Single and paired swaps in a nanobody against a bacterial acyl carrier protein

The target was the acyl carrier protein from Bacillaceae, of which the sequence used may be one domain: MRTEINNIMLQIGFETQDLDDDFSLINDLGIDSTELVELAFQIKDKLNIVLTLEELKALDNLRDLYDLVELKGEDTYAKNK
The binder was a nanobody of 122 residues, numbered sequentially along the chain, with the starting sequence: QVQLQESGGGLVQAGGSLRLSCAASGNLSNLIAMGWYRQAPGKERELVAGILSSGITFYADSVKGRFTISRDNAKNTVYLQMNSLKPEDTAVYYCAVIILVGGDTYDVETYWGQGTQVTVSS

Predicted structure:
């Protein structure tokens, strides 16, 4: 999921060299509320994973974002396959 | 390889409590998350509660304030304390462990417990 999430971050306007797993969304990347909304929208649109703004604000860094997306991705892992 | 052993399920009346346990063993290097999922008959599997390796916890809206996930790092065991149980909580509950297997690619493998039945009677 890192590649897909990082592609979304690039579309929002971040640069590849700025995407470090240990970077805080707010303090290191400087993500504002408009960008958080776009991030949540793009993750839902492209990955079909629903994240709330509250959940995004609770994350310490990009690694936590990747890990949450993996955790939520198992929510949609259908036993009906 | 990771092995998961779930315990603590059963039959309980509405308003009651249960505590689920999930003991993990094997190669737990690079563990990134543990969680409890549930699946009721005819429904999709849903995340109930999760805990990241960083310690941050997440809950489904339907269980917030009633369920608490916790982890004993010394025992590699995750618990789900379920209070104020409702008939709609009836499901098979699965513990899962997510392991990072590709650092550069951020590839993961997910290991599942066998499932434990929780039945809440009205």
């Amino acid at each position: 999921m890192r590649t897909e999430i990082n592609n979304i971050m690039l579309q929002i306007g971040f640069e590849t060299q700025d995407l470090d797993d240990d970077f805080s969304l707010i303090n290191d990347l400087g993500i504002d509320s408009t960008e958080l909304v776009e991030l949540a929208f793009q993750i839902k649109d492209k990955l079909n994973i629903v994240l709330t703004l509250e959940e995004l604000k609770a994350l310490d860094n990009l690694r936590d974002l990747y890990d949450l997306v993996e955790l939520k991705g198992e929510d949609t892992y259908a036993k009906n396959k | 390889q990771v092995q998961l052993q779930e315990s603590g399920g059963g039959l309980v009346q509405a308003g009651g409590s249960l505590r689920l346990s999930c003991a993990a063993s094997g190669n737990l290097s690079n563990l990134i998350a543990m969680g409890w999922y549930r699946q009721a008959p005819g429904k999709e599997r849903e995340l109930v509660a999760g805990i990241l390796s960083s310690g941050i916890t997440f809950y489904a809206d339907s269980v917030k304030g009633r369920f608490t996930i916790s982890r004993d790092n010394a025992k590699n065991t995750v618990y789900l304390q379920m209070n104020s149980l409702k008939p709609e909580d009836t499901a098979v509950y699965y513990c899962a462990v997510i392991i990072l297997v590709g650092g550069d690619t951020y590839d993961v493998e997910t290991y599942w417990g066998q499932g434990t039945q929780v039945t809440v009677s009205s």
Every structure and every outcome described here is a structure prediction model's view of the interface, and none was measured in a laboratory.

The first candidate carried p.Thr110Tyr, in CDR3 of the binder. In this variant the bond with the target was predicted to be weaker than in the starting design, which therefore remained the current lead. Thr110 had hydrogen-bonded to the target's Glu74 and packed against it. Tyr110 kept the packing, added Tyr77 of the target, and hydrogen-bonded to Glu70, both to its side chain and to its backbone. Elsewhere, the binder's Arg45 lost its hydrogen bond to the backbone of Glu74, Ile32 its packing on Glu70, and Leu47 its packing on Asp75. The larger side chain probably cost more among its neighbours than it gained.

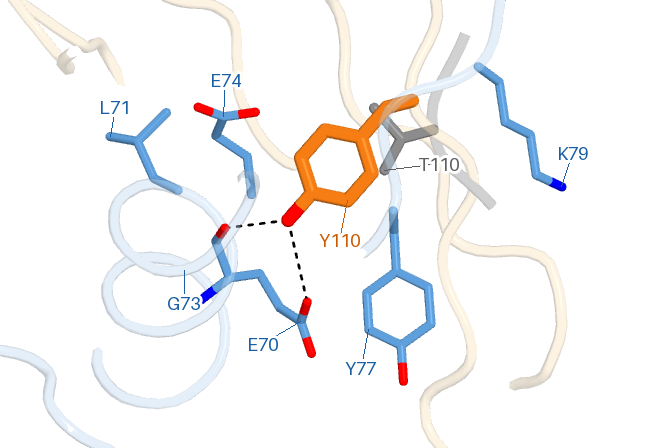
Close-up of p.Thr110Tyr, with the old side chain in gray, the new one in orange and the target's residues, chiefly Glu70, Glu74 and Tyr77, in blue. Only one of the repeated predictions is pictured each time, with dashes for its possible hydrogen bonds; some don't hold up in repeat predictions, and the text doesn't count them.

The next candidate combined p.Ile32Arg + p.Gly35Val, both in CDR1. Against the target, it was predicted to perform worse than the current lead, and neither swap was kept. Ile32 had packed on the target's Asp67 and Glu70. Arg32 formed a salt bridge with Asp67 but lay close to Arg63, a like charge. Val35 packed on Leu71 of the target, which Gly35 had hardly reached. Meanwhile the binder's Arg45 lost both its salt bridge with Glu74 and its hydrogen bond to that residue's backbone. The loss of that charge pairing may account for the result, although the two swaps cannot be separated.

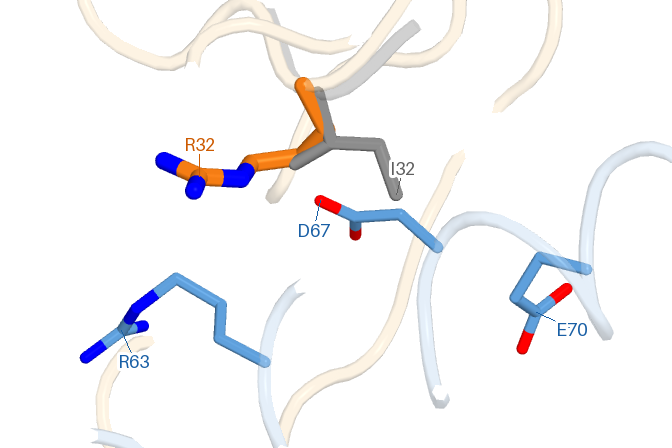
Close-up of p.Ile32Arg, with the target's Arg63, Asp67 and Glu70 drawn.

In CDR2, p.Phe58Tyr was tried alone. Recognition of the target was predicted to be about equal to that of the current lead, so Phe58 stayed. Phe58 had packed on the target's Glu55, Leu59 and Leu68. Tyr58 held on to Glu55 and Leu68 but exchanged Leu59 for Lys72. The two side chains are both aromatic and similar in size, which probably explains why so little changed.

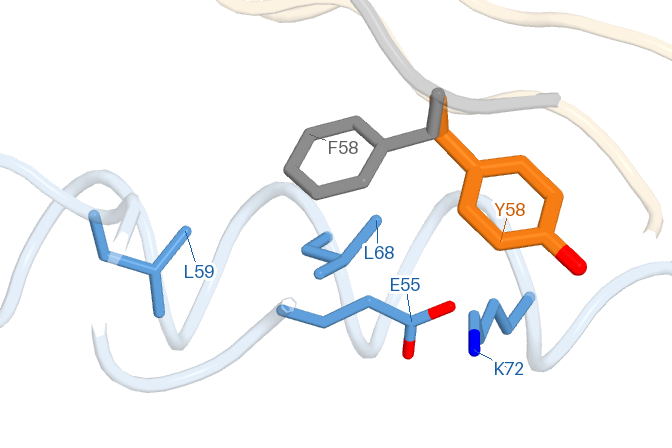
Close-up of p.Phe58Tyr, with the target's Glu55, Leu59, Leu68 and Lys72 drawn.

The candidate that followed carried p.Asp107Pro, in CDR3. For this swap and binding to the target, the predicted direction was upward, and Pro107 entered the current lead. Neither Asp107 nor Pro107 made a steady contact with the target, so the contacts themselves do not explain the gain. Proline restricts the backbone more than other residues do, and a loop held in a more favourable shape is one possible reason.

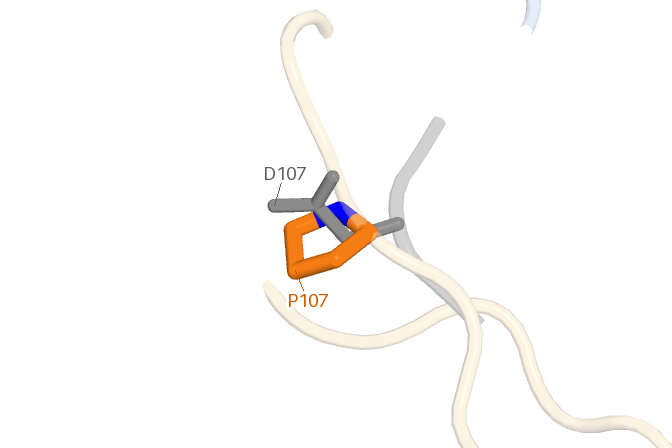
Close-up of p.Asp107Pro, where no target residue is close enough to be drawn.

Two swaps were then made together, p.Met34Lys + p.Phe58Val, the first in CDR1 and the second in CDR2. Introduced into the binder, the pair gave a predicted affinity that was improved, and both were carried forward. Lys34, like Met34 before it, came only marginally near the target's Leu71. Val58 kept the packing on Leu68 but gave up Glu55 and Leu59. Nearby, the binder's Leu47 gained packing on Lys72 and Ile56 gained packing on Asp64. The smaller side chain at position 58 may have let its neighbours settle closer, but the pair was not tested apart and the credit remains undivided.

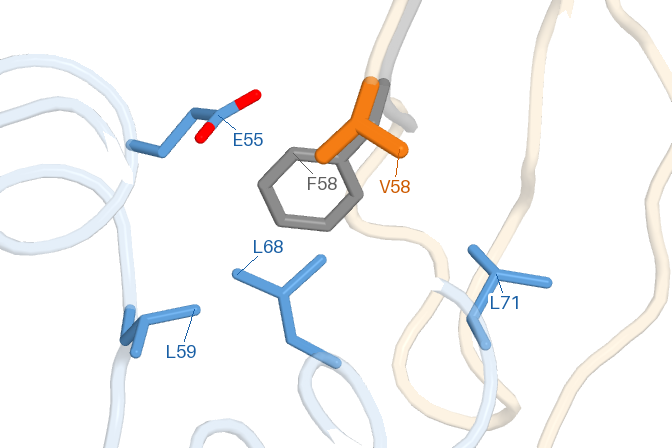
Close-up of p.Phe58Val, with the target's Glu55, Leu59, Leu68 and Leu71 drawn.

The following candidate carried p.Gly35Ser + p.Ile98Thr, in CDR1 and CDR3. In this double variant the bond with the target was predicted to be far weaker than in the current lead, which was left unchanged. Ile98 had packed on the target's Glu70 and Leu71, whereas Thr98 made only slight contact with Glu74. Ser35, like Gly35, scarcely met Leu71. The binder's Tyr37 also lost its packing on Glu74, and Glu44 its packing on Thr76 and Tyr77. Threonine is smaller and more polar than isoleucine, so a lost hydrophobic contact is a likely contributor, though the share of each swap is unknown.

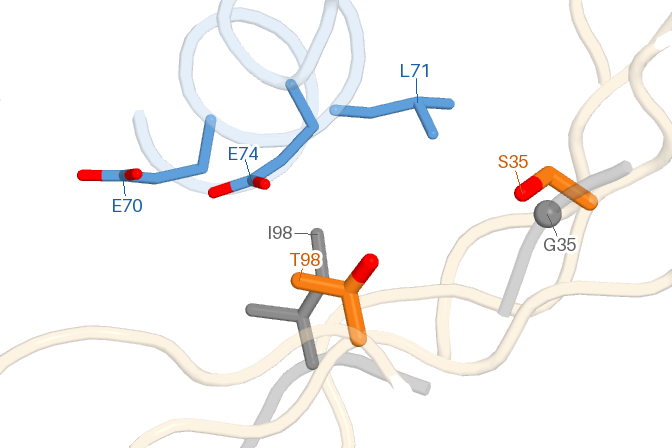
Close-up of p.Ile98Thr and p.Gly35Ser, with the target's Glu70, Leu71 and Glu74 drawn.

Position 98 in CDR3 was also tested alone, with p.Ile98Tyr. Against the target, this variant was predicted to perform far worse than the current lead, and Ile98 was retained. The packing of Ile98 on the target's Glu70 and Leu71 had no dependable replacement, because the model could not place Tyr98 with confidence. Its polar hydroxyl may fit poorly beside Leu71, but the uncertain placement leaves the cause open.

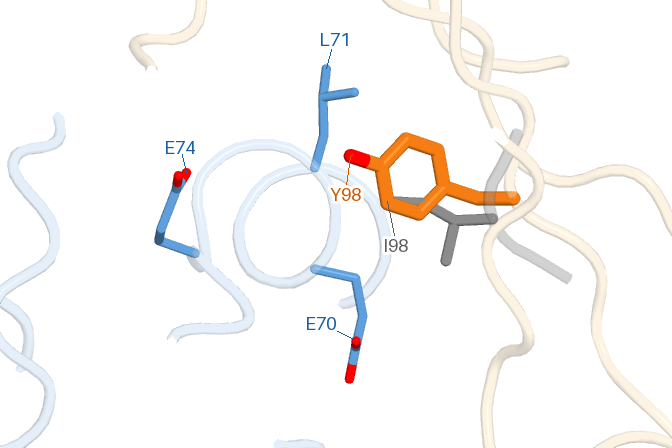
Close-up of p.Ile98Tyr, with the target's Glu70, Leu71 and Glu74 drawn.

In CDR2, p.Ile56Gln replaced a hydrophobic side chain with a polar one. Recognition of the target was predicted to be far poorer than in the current lead, and the swap was dropped. Ile56 had packed on the target's Leu59, Asp60 and Asp64. Gln56 made none of these contacts and instead hydrogen-bonded to the backbone of Ala58. That single polar contact probably did not repay the lost packing.

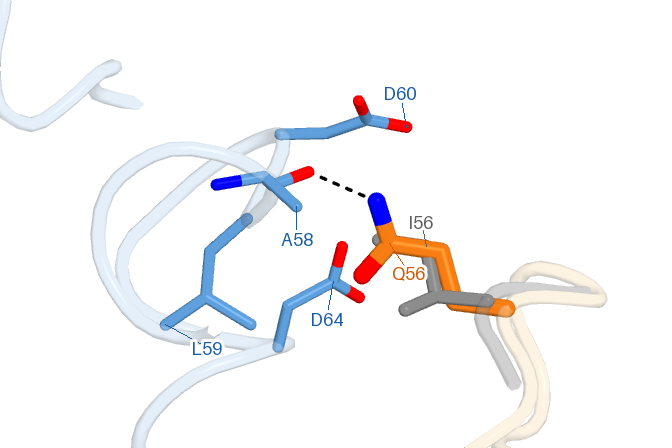
Close-up of p.Ile56Gln, with the target's Ala58, Leu59, Asp60 and Asp64 drawn.

The next swap, p.Ser53Thr, also lay in CDR2. For this swap and binding to the target, the model predicted no clear direction, and the current lead kept Ser53. Ser53 had made only a faint contact with the target's Asp67, and Thr53 made no steady contact at all. Serine and threonine are both small, uncharged and polar, so a near-neutral result is plausible.

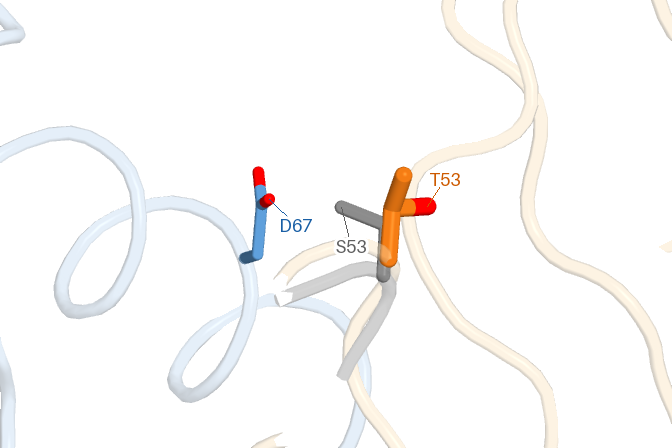
Close-up of p.Ser53Thr, with the target's Asp67 drawn.

At position 56 in CDR2, p.Ile56Lys introduced a positive charge. It gave a predicted affinity that was compromised, and Ile56 was kept. Lys56 still packed on the target's Leu59 and Asp60, reached Ala58, and added a salt bridge with Asp60 and a hydrogen bond to the backbone of Ala58. It lost the packing on Asp64, however, and the binder's Lys64 lost its salt bridge with Glu54. Ser53 gained a hydrogen bond to Asp67. The new charge pairing apparently did not make up for the hydrophobic side chain.

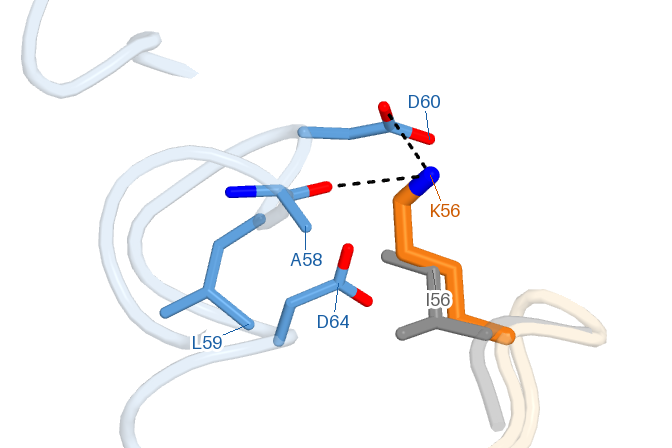
Close-up of p.Ile56Lys, with the target's Ala58, Leu59, Asp60 and Asp64 drawn.

In CDR3, p.Pro107Thr was made on the current lead. In this variant the bond with the target was predicted to be weaker, and Pro107 stayed. Neither residue touched the target steadily, so the contacts again give no direct explanation. The result would be consistent with proline helping through the shape of the loop, since threonine lacks its backbone restriction.

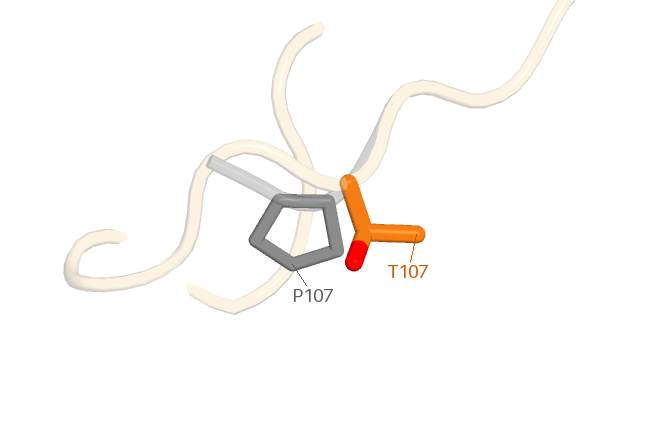
Close-up of p.Pro107Thr, where no target residue is close enough to be drawn.

The candidate after that carried p.Ser53Arg, in CDR2. Against the target, it was predicted to perform better than the current lead, and Arg53 was carried forward. Where Ser53 had only grazed the target's Asp67, Arg53 formed a salt bridge with it and also packed on Arg63. The closeness to Arg63 brought two positive charges together, a likely cost that the pairing with Asp67 seems to have outweighed.

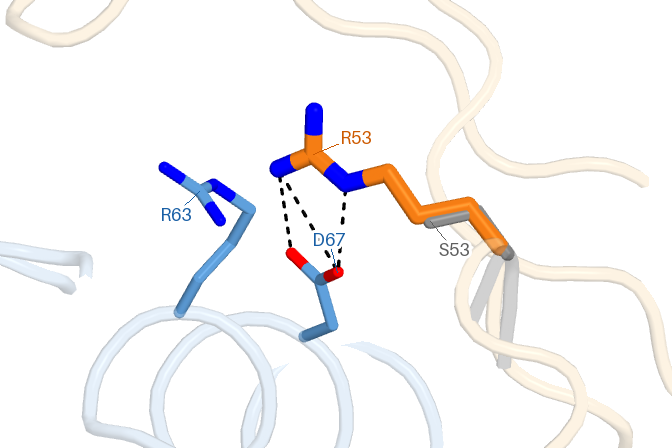
Close-up of p.Ser53Arg, with the target's Arg63 and Asp67 drawn.

In CDR3, p.Asp104Glu lengthened an acidic side chain. Recognition of the target was predicted to be about equal to that of the current lead, which kept Asp104. Both Asp104 and Glu104 lay close to the target's Asp21, a like charge. The swap preserved the charge and that unfavourable proximity, which fits the lack of change.

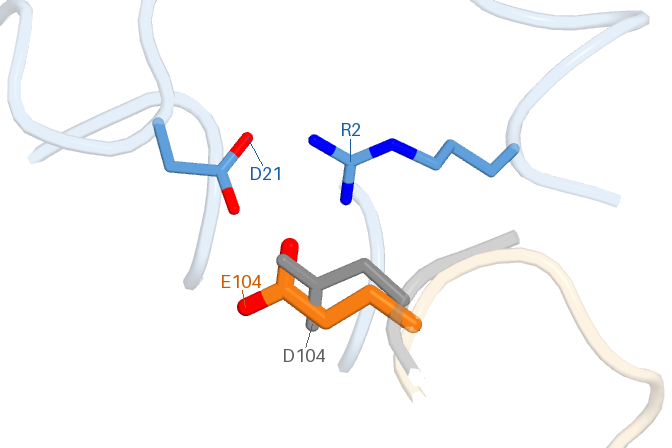
Close-up of p.Asp104Glu, with the target's Arg2 and Asp21 drawn.

Position 98 then received an acidic residue through p.Ile98Asp. For this swap and binding to the target, the predicted direction was steeply downward, and Ile98 remained. The packing on the target's Glu70 and Leu71 disappeared, and Asp98 instead packed on Glu74, whose charge it shares. The binder's Leu52 gained packing on Leu71. Placing a negative charge on an acidic patch, in place of a hydrophobic side chain, is the probable reason.

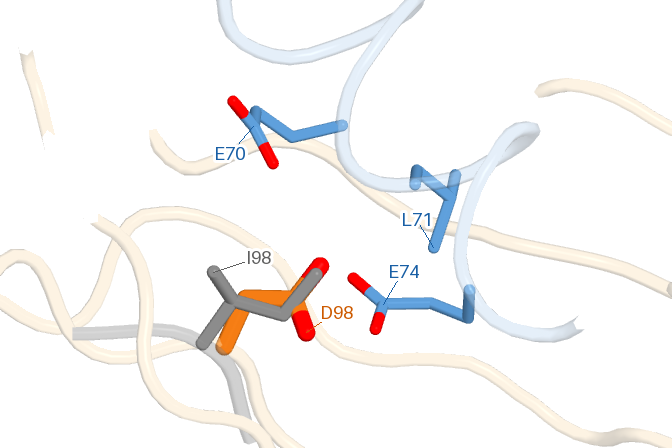
Close-up of p.Ile98Asp, with the target's Glu70, Leu71 and Glu74 drawn.

Another CDR3 candidate joined p.Ile98Pro + p.Asp104Thr. Together they gave a predicted affinity that was severely compromised, and neither was adopted. Pro98 still packed on the target's Leu71 but lost Glu70. Thr104 made no steady contact, which removed the like-charge proximity between Asp104 and Asp21. The reduced packing at position 98 may have mattered, but the pair does not show which swap did the harm.

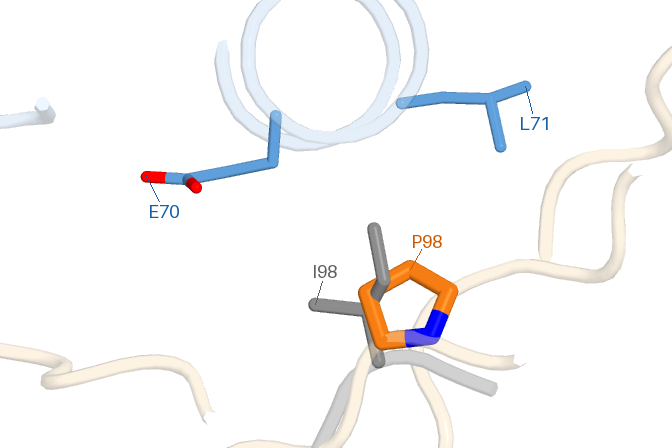
Close-up of p.Ile98Pro, with the target's Glu70 and Leu71 drawn.

Two neighbouring CDR2 residues were changed together in p.Arg53Pro + p.Ser54Tyr. In this variant the bond with the target was predicted to be far weaker than in the current lead, and both original residues were kept. Pro53 lost the salt bridge with the target's Asp67 and made only slight contact with it. Tyr54 lost the hydrogen bond that Ser54 had made to Asp64 and merely skimmed Arg63 and Asp64. The binder's Tyr106 gained packing on Glu70. The loss of two polar contacts is a likely reason, with the shares unresolved.

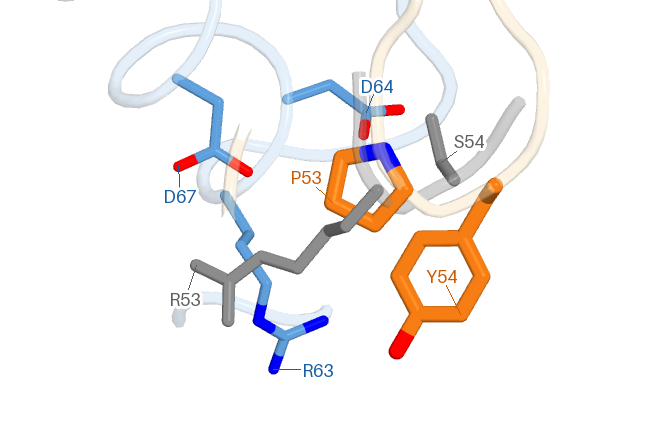
Close-up of p.Arg53Pro and p.Ser54Tyr, with the target's Arg63, Asp64 and Asp67 drawn.

In CDR1, p.Gly35Met placed a long side chain where there had been none. Against the target, this variant was predicted to perform far worse than the current lead, and Gly35 was retained. Met35 did pack on the target's Leu71. However, the binder's Tyr37 lost its hydrogen bond to the backbone of Leu71, Leu47 lost Lys72, and Val58 exchanged Leu68 for Leu71. Leu52 also gained packing on Leu71, and Arg53 on Asp67. The added bulk probably disturbed the surrounding contacts.

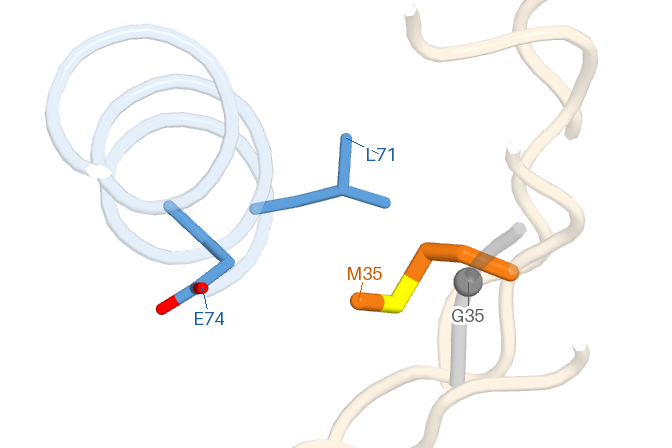
Close-up of p.Gly35Met, with the target's Leu71 and Glu74 drawn.

Position 98 was next given an aromatic, fully hydrophobic side chain by p.Ile98Phe. Recognition of the target was predicted to be about equal to that of the current lead, so Ile98 stayed. Phe98 preserved the packing on the target's Glu70 and Leu71 and extended it to Glu74. In exchange, the binder's Thr110 lost both its hydrogen bond to Glu74 and its packing there. Keeping a hydrophobic side chain probably limited the damage.

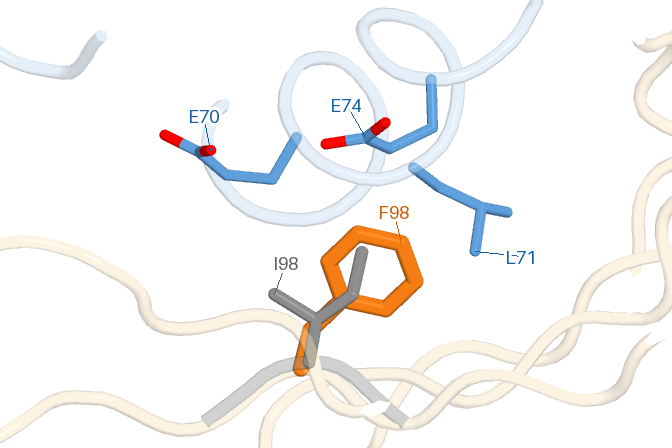
Close-up of p.Ile98Phe, with the target's Glu70, Leu71 and Glu74 drawn.

In CDR2, p.Arg53His was tested on the current lead. For this swap and binding to the target, the predicted direction was downward, and Arg53 was kept. His53 made no steady contact, so the salt bridge with the target's Asp67 and the packing on Arg63 were both lost, as was the packing of the binder's Ile32 on Glu70. Histidine is shorter than arginine and more weakly basic, which probably left Asp67 without its partner.

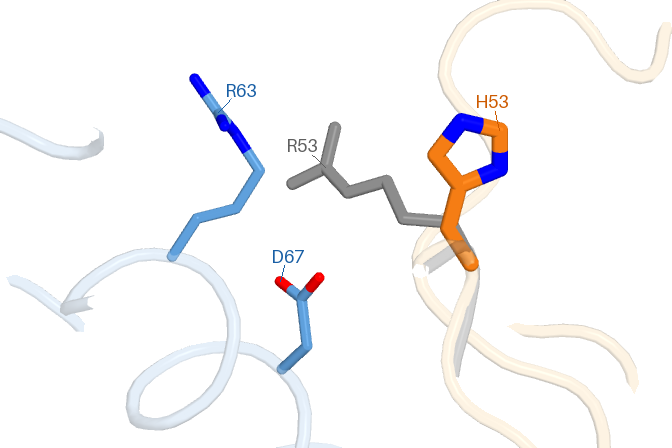
Close-up of p.Arg53His, with the target's Arg63 and Asp67 drawn.

The best design overall was thus the current lead carrying p.Met34Lys + p.Ser53Arg + p.Phe58Val + p.Asp107Pro, predicted to bind far better than the starting design. Its sequence was: QVQLQESGGGLVQAGGSLRLSCAASGNLSNLIAKGWYRQAPGKERELVAGILRSGITVYADSVKGRFTISRDNAKNTVYLQMNSLKPEDTAVYYCAVIILVGGDTYPVETYWGQGTQVTVSS

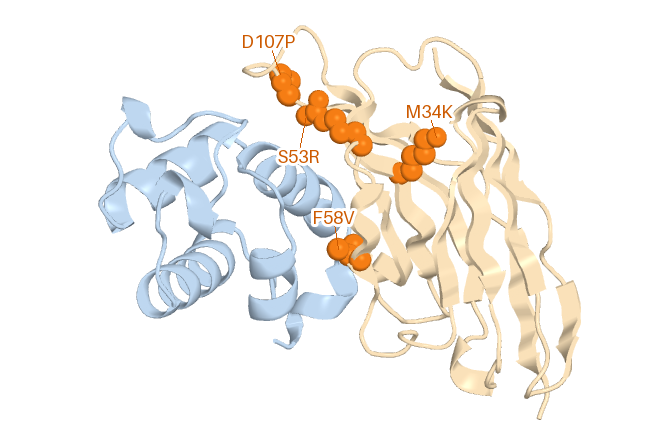
The whole final complex, with the target in pale blue, the binder in pale orange and the side chains that differ from the start as orange spheres.

Taken together, the predictions favor a binder that sets hydrophobic side chains among the target's acidic residues and adds positive charge where an acid can pair with it. Position 98 favors a hydrophobic residue facing Glu70 and Leu71: isoleucine and phenylalanine were about equal, while tyrosine and aspartate were far worse, as were threonine and proline in paired swaps. Position 56 favors isoleucine against Leu59 and its acidic neighbours, since neither glutamine nor lysine replaced it. Position 53 favors arginine, paired with Asp67, over serine or histidine. Position 58 tolerated tyrosine, and valine was accepted there, though only alongside Lys34. Proline is favored at position 107, for reasons the contacts do not show. Position 35 is best left as glycine: methionine alone was far worse, and the valine and serine variants also fell short, though each came with a second swap. At position 110, threonine was preferred to tyrosine. Arg45, which pairs with Glu74, and Glu44, which pairs with Lys79 in the final model, were never varied, so their importance is only suggested. The main things to avoid are acidic or polar residues at position 98, loss of the hydrophobic side chain at position 56, and bulk at position 35.